The starting design is a nanobody (VHH) of 125 residues, and its target is a bacterial DDE Tnp4 domain-containing protein.

Target sequence: MNVGTVFRWKDFPDPRDGGVKARWFIYLGDSGYLSQVLIAYPCTTTSQINHFQDGGDRRSHDHYLFKKSPKSPFEEDCILDFDEPPHTPRKSSLENNLSIEEKGELDEQTLRMIYNRVCRSRTYSKVILMDIHESFNKAGITGLKKPK

Starting design: EVQLLESGGGLVQPGGSLRLSCAASGRTSSIAAMGWFRQAPGKGREFVATINWRGTSTYYGDSVKGRFTISRDNSKNTAYLQMNSLRAEDTAVYYCAAGRFFSRTNTGEETYDYWGQGTQVTVSS

Residues are numbered sequentially along each chain, not by an antibody scheme. All structures and outcomes here come from computational predictions of the interface, not from measurements.

The nanobody sits across a target strand, E102 to L106, and the segments around it. In CDR3, F102 pairs backbone to backbone with target E105, F101 rests against the target's K71 to P73 loop, and D113 forms a salt bridge with target K71. CDR1 meets target D107 and the helix beginning at E108, while CDR2 reaches target N2, E105 and A139. Each round makes a mutation in the current lead, which is initially this design.

## Round 1: F101Y

F101Y adds a hydroxyl to the binder ring that lies against target K71, S72, P73 and L106. In silico, the variant's affinity is on par with that of the current lead. The tyrosine keeps the loop contacts, loses L106 and hydrogen bonds to the backbone of target P70. The gain and loss may cancel, and the lead keeps F101.

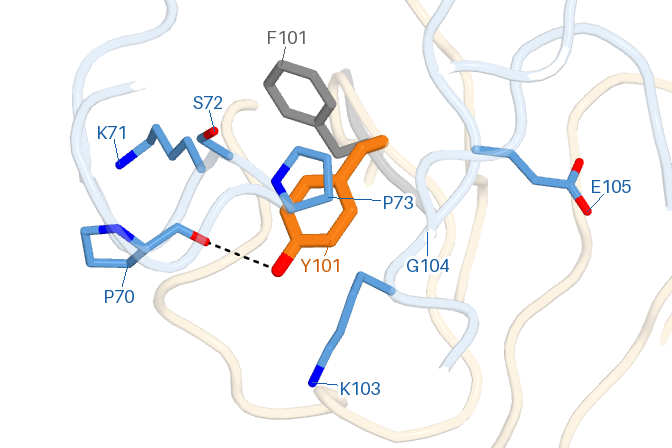
F101Y, with the old side chain in gray, the new one in orange, and target P70 to P73 and K103 to E105 in blue. Dashes in these pictures mark polar contacts in a single prediction; the description keeps to bonds found in a majority of the models.

## Round 2: T56M

In CDR2, T56 hydrogen bonds to target N2, and T56M replaces it with a longer, nonpolar side chain. The short version: likely much worse binding. The variant cannot be placed on the target with confidence, so its contacts are unknown. Loss of the hydroxyl or the added length could be responsible, and T56 stays.

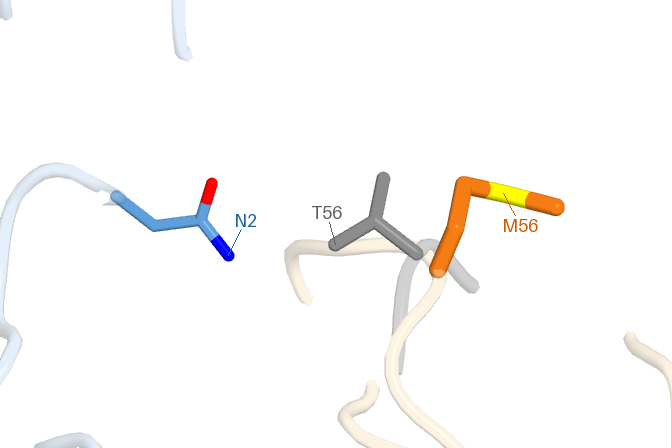
T56M laid onto the earlier design's pose, beside target N2.

## Round 3: T56I

T56I preserves threonine's branched shape but removes the hydroxyl available to target N2. If we introduce it, we see far looser predicted binding. No reliable complex emerges, and the mutation is dropped. Branching alone is evidently insufficient, which suggests that threonine's polarity or small size matters.

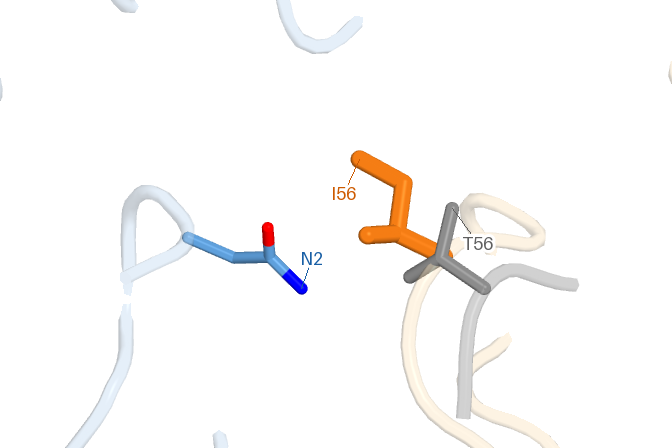
T56I shown with target N2.

## Round 4: F101I

F101I puts a branched aliphatic group in place of the ring that contacts target K71, S72, P73 and L106. Taken on its own, it appears to disfavor binding in the model. Isoleucine still meets K71, S72 and P73, but not L106. Tyrosine also loses L106 without penalty, so the missing broad, flat ring is the likelier cause. The current lead is unchanged.

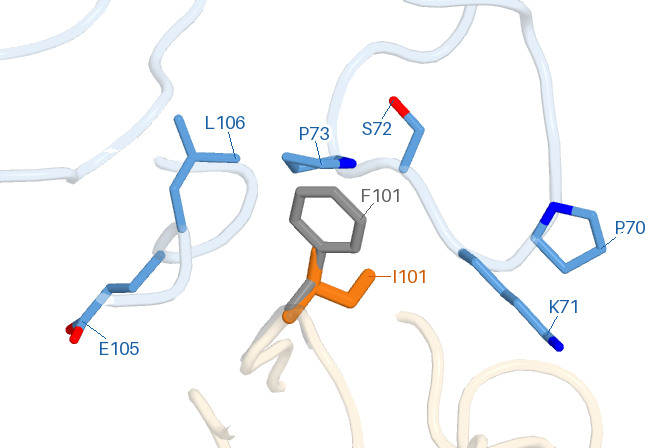
F101I among target P70 to P73, E105 and L106.

## Round 5: N106F

The binder's N106, in CDR3, only grazes target P70, and N106F gives it a large hydrophobic ring. The prediction on this target is a probable wash. The new phenylalanine lies against target E75, a charged loop residue that may offer it little hydrophobic reward. The mutation is not kept.

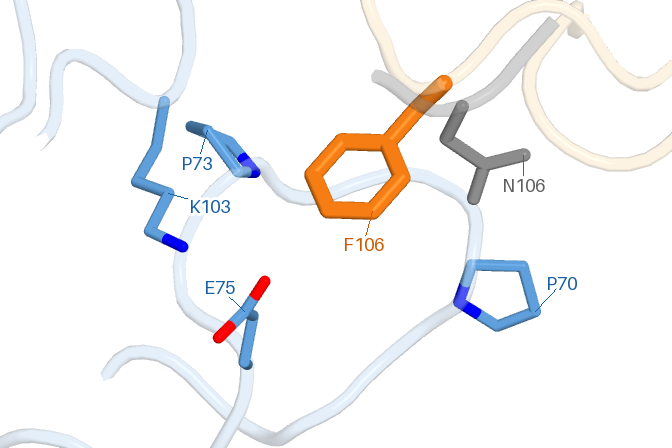
Binder mutation N106F with target P70, P73, E75 and K103.

## Round 6: A32N

A32N enlarges a CDR1 alanine that sits against target D107. The computed outcome is a large loss of binding. The model finds no convincing arrangement for the pair. One plausible reading is that alanine allows a close approach to D107 that leaves no room for an amide, and the lead retains A32.

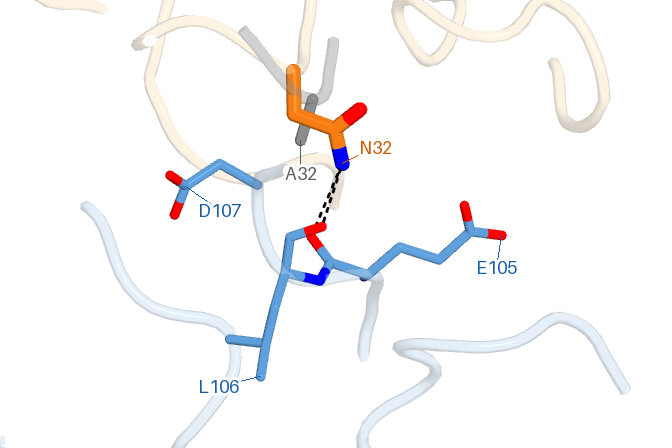
A32N beside target E105, L106 and D107.

## Round 7: R54E

R54 in CDR2 leans on target A139, and R54E reverses its charge. In silico, affinity declines sharply relative to the current lead. The variant has no dependable binding geometry to inspect. Repulsion from nearby target E105 is a possible cause, as is the loss of arginine's reach. R54 remains.

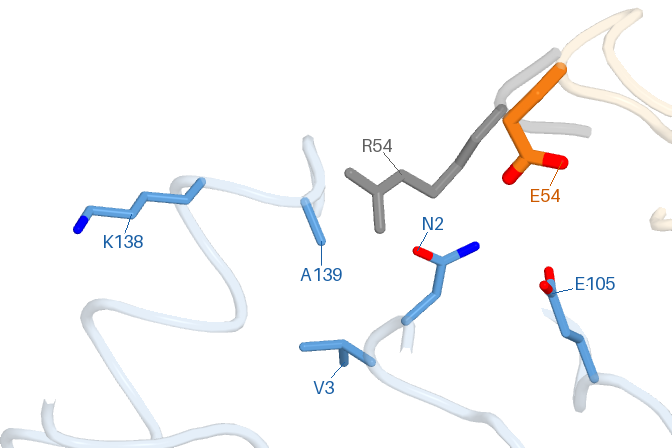
R54E with target N2, V3, E105, K138 and A139.

## Round 8: F101A

F101A cuts the side chain touching target K71, S72, P73 and L106 down to a methyl group. In short, binding is expected to be far worse. The nanobody no longer settles into a credible position, which suggests that the bulk of F101 helps anchor CDR3. The mutation is discarded.

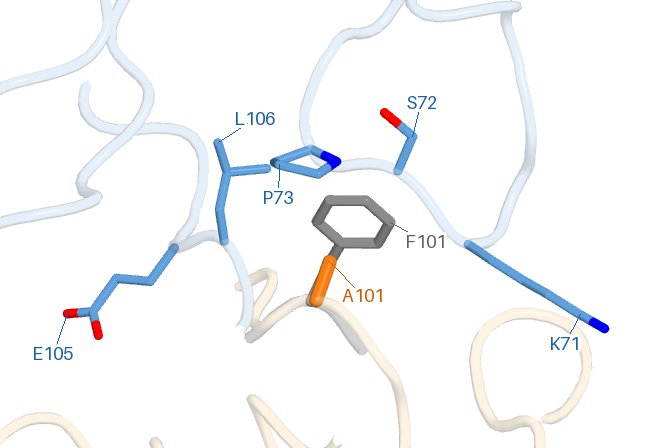
F101A facing target K71, S72, P73, E105 and L106.

## Round 9: F101N

F101N offers a small polar amide to the same patch, target K71 to P73 and L106. When we introduce it, the model shows much looser binding. The resulting complex is too uncertain to assign contacts. Asparagine probably supplies too little nonpolar surface and is costly to remove from water, and F101 stays.

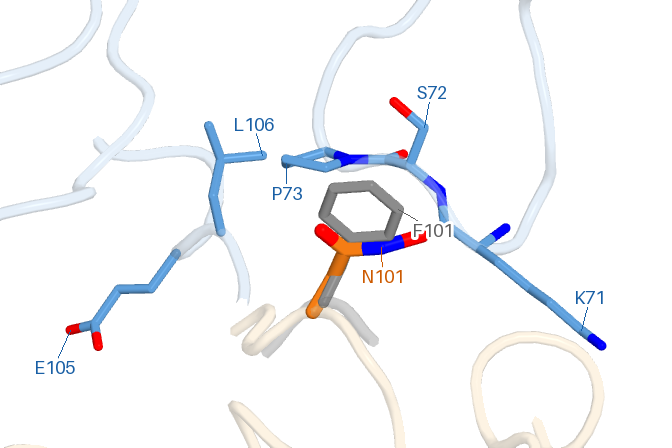
F101N near target K71 to P73, E105 and L106.

## Round 10: F101V

F101V sets a compact hydrophobic group where phenylalanine spans the target's K71 to P73 loop and L106. By itself, it appears to weaken predicted binding. Valine holds on to K71 and P73 but loses S72 and L106. Like isoleucine, it seems to provide enough nonpolar bulk to seat CDR3 without matching the ring, and it is not adopted.

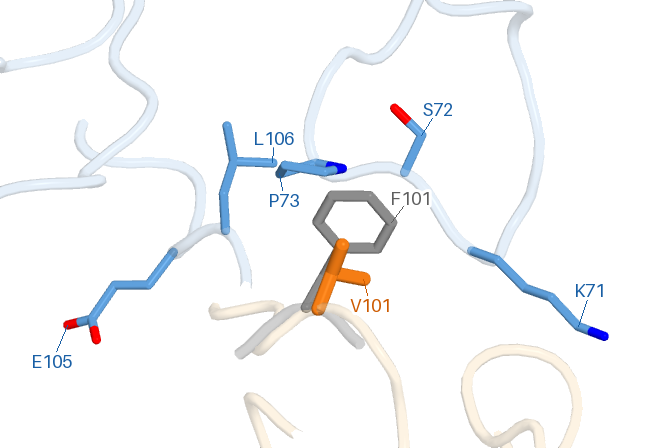
F101V with target K71, S72, P73, E105 and L106.

## Round 11: T56R

T56R exchanges the binder's hydrogen bond partner for target N2 for a long, positively charged donor. The computed verdict is a probable severe impairment. No trustworthy pose is found, and the lead keeps T56. Methionine, isoleucine and arginine differ in chemistry, but all are larger than threonine and lack its hydroxyl. Either feature could explain their shared result.

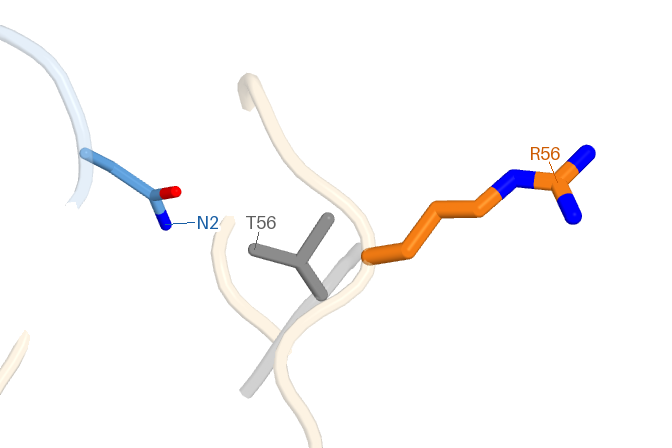
T56R next to target N2.

## Round 12: F101E

F101E brings a negative charge to the binder position that touches target K71, S72, P73 and L106. The predicted outcome is a heavy loss of binding. The model cannot dock this variant convincingly, and it is set aside. Any attraction to K71 apparently fails to repay the lost packing, and target E105 may repel the carboxylate.

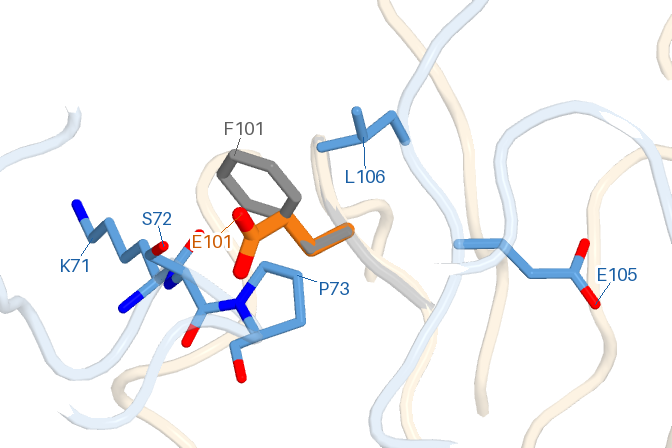
F101E laid onto the earlier design's pose, with target K71 to P73, E105 and L106.

## Round 13: S30T

S30 in CDR1 lightly brushes target D107 and Q109, and S30T adds a methyl group to it. In silico, affinity is about level with the current lead. Threonine now rests against Q109, and elsewhere binder R54 gains a hydrogen bond to the backbone of target V3. These additions bring no clear benefit, for reasons the contacts do not reveal, so S30 stays.

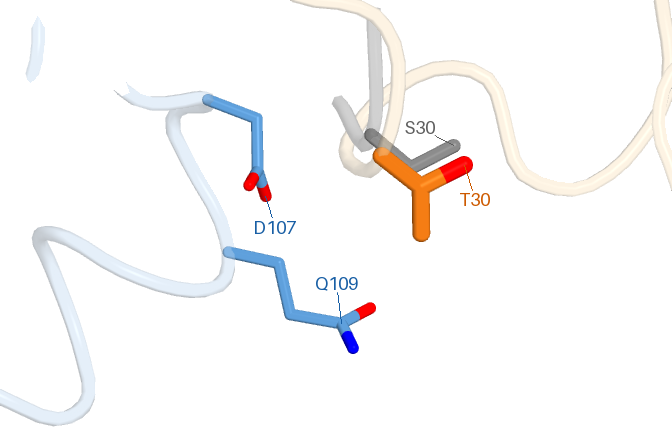
S30T beside target D107 and Q109.

## Round 14: F101H

F101H presents a smaller, more polar aromatic ring to target K71, S72, P73 and L106. The short version of the prediction: likely far worse binding. The variant's placement is unresolved, and it is not carried forward. Aromatic character alone seems inadequate, since only phenylalanine and tyrosine, with their largely nonpolar six-membered rings, sustain the predicted affinity.

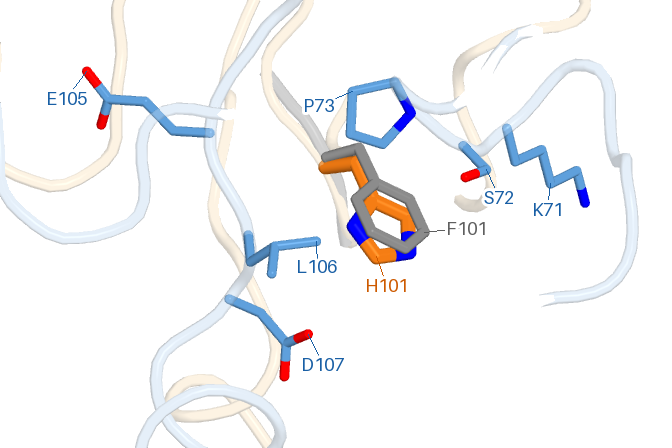
F101H among target K71 to P73 and E105 to D107.

## Round 15: T111E

T111 in CDR3 lies against target P70, and T111E makes it longer and acidic. If we introduce it, we see steady binding in the model. Glutamate keeps the P70 contact, while binder S30 settles against target Q109. No salt bridge forms from the new carboxylate to nearby target K71, which may be why the charge adds little. The current lead stands.

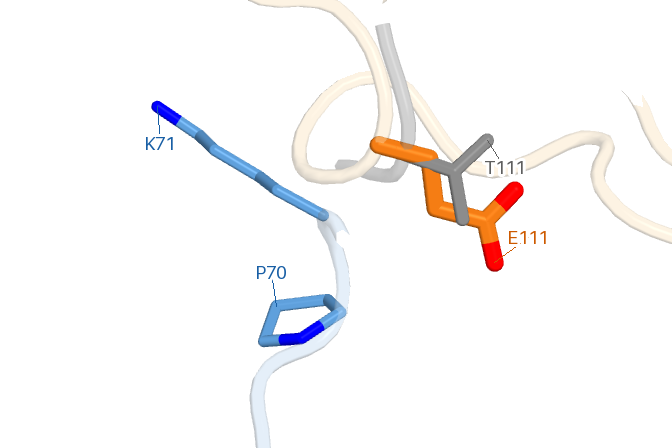
T111E with target P70 and K71.

## Round 16: S29I

S29 in CDR1 makes backbone-to-backbone hydrogen bonds with target E108 and Q109, and S29I gives it a branched hydrophobic side chain. Taken on its own, the mutation appears to favor binding in the model.

Isoleucine packs against both E108 and Q109 and preserves the backbone bond to Q109, though not that to E108. Elsewhere, binder W53 comes into contact with target I141. The likely benefit is added surface contact at the start of the helix, because even glutamate and glutamine have methylene groups on which a nonpolar side chain can rest. The S29I variant becomes the current lead.

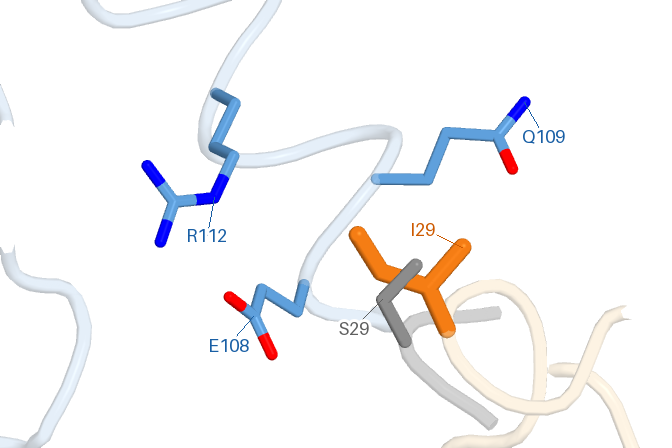
S29I beside target E108, Q109 and R112.

## Round 17: T111V

In the new lead, binder T111 only skims target P70. T111V swaps its hydroxyl for a methyl group while keeping its shape. The computed outcome is a gain in binding.

Valine itself makes only glancing contact with target P70 and K71, which hardly explains the result. The larger changes lie elsewhere: binder I29 recovers the backbone bond to target E108, and binder F101 gains packing against target K103 and G104. Valine may act indirectly, by adjusting how CDR3 and the whole nanobody sit. T111V joins S29I in the current lead.

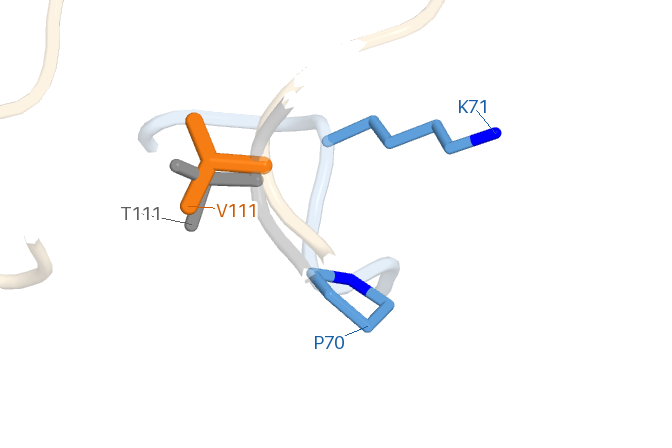
T111V near target P70 and K71.

## Round 18: Y112R

Binder Y112 has only marginal contact with target K71, and Y112R replaces its ring with a flexible, positively charged chain. The prediction on this target is a probable major impairment. No well-defined complex results, and so slight an original contact does not account for the loss. The tyrosine may support the shape of CDR3, or arginine may disturb the neighboring salt bridge between binder D113 and target K71. The lead keeps Y112.

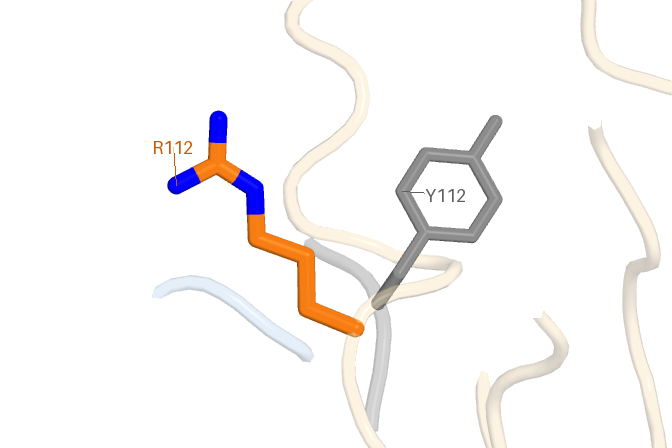
Binder mutation Y112R, with no target residue close enough to be drawn.

## The final design and what the target wants

The best design overall is S29I/T111V. It is predicted to bind far better than the starting design, with moderate confidence in the modelled interface.

Final design: EVQLLESGGGLVQPGGSLRLSCAASGRTISIAAMGWFRQAPGKGREFVATINWRGTSTYYGDSVKGRFTISRDNSKNTAYLQMNSLRAEDTAVYYCAAGRFFSRTNTGEEVYDYWGQGTQVTVSS

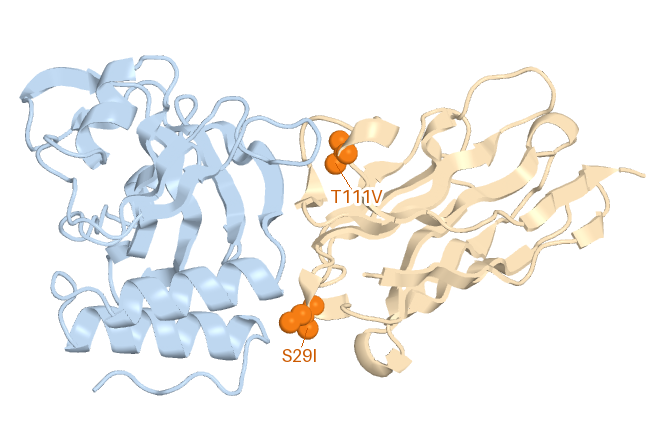
The whole final complex, with the target in pale blue, the binder in pale orange and the side chains changed by S29I/T111V as orange spheres.

The predictions favor a binder that pairs its CDR3 backbone along the target strand and the residue just beyond it. In the final model, binder R100, F102 and R104 bond in this way to target D107, E105 and K103, respectively. Complementary charges flank the pairing, with salt bridges from binder R104 to target E102 and E105 and from binder D113 to target K71. Binder N52 also hydrogen bonds to target E105. None of these binder positions is varied here, so their roles are inferred from structure alone.

Among the tested binder positions, 101 does best with a large, mostly nonpolar ring between the target's loop and strand. Phenylalanine and tyrosine serve about equally, isoleucine and valine fall short, and tiny, polar or acidic replacements are strongly disfavored. The predictions also favor isoleucine at 29, against the start of the target helix, and valine at 111, whose benefit seems indirect. Positions 30 and 106 accept the substitutions tried without a gain.

Elsewhere, the predictions favor keeping a small alanine at 32, tyrosine at 112, and arginine at 54, which finally hydrogen bonds to the backbone of target V3. They also favor threonine at 56, although its bond to target N2 is not among the final contacts. The changes to avoid are added bulk at 32 or 56, a negative charge at 54 or 101, and arginine at 112.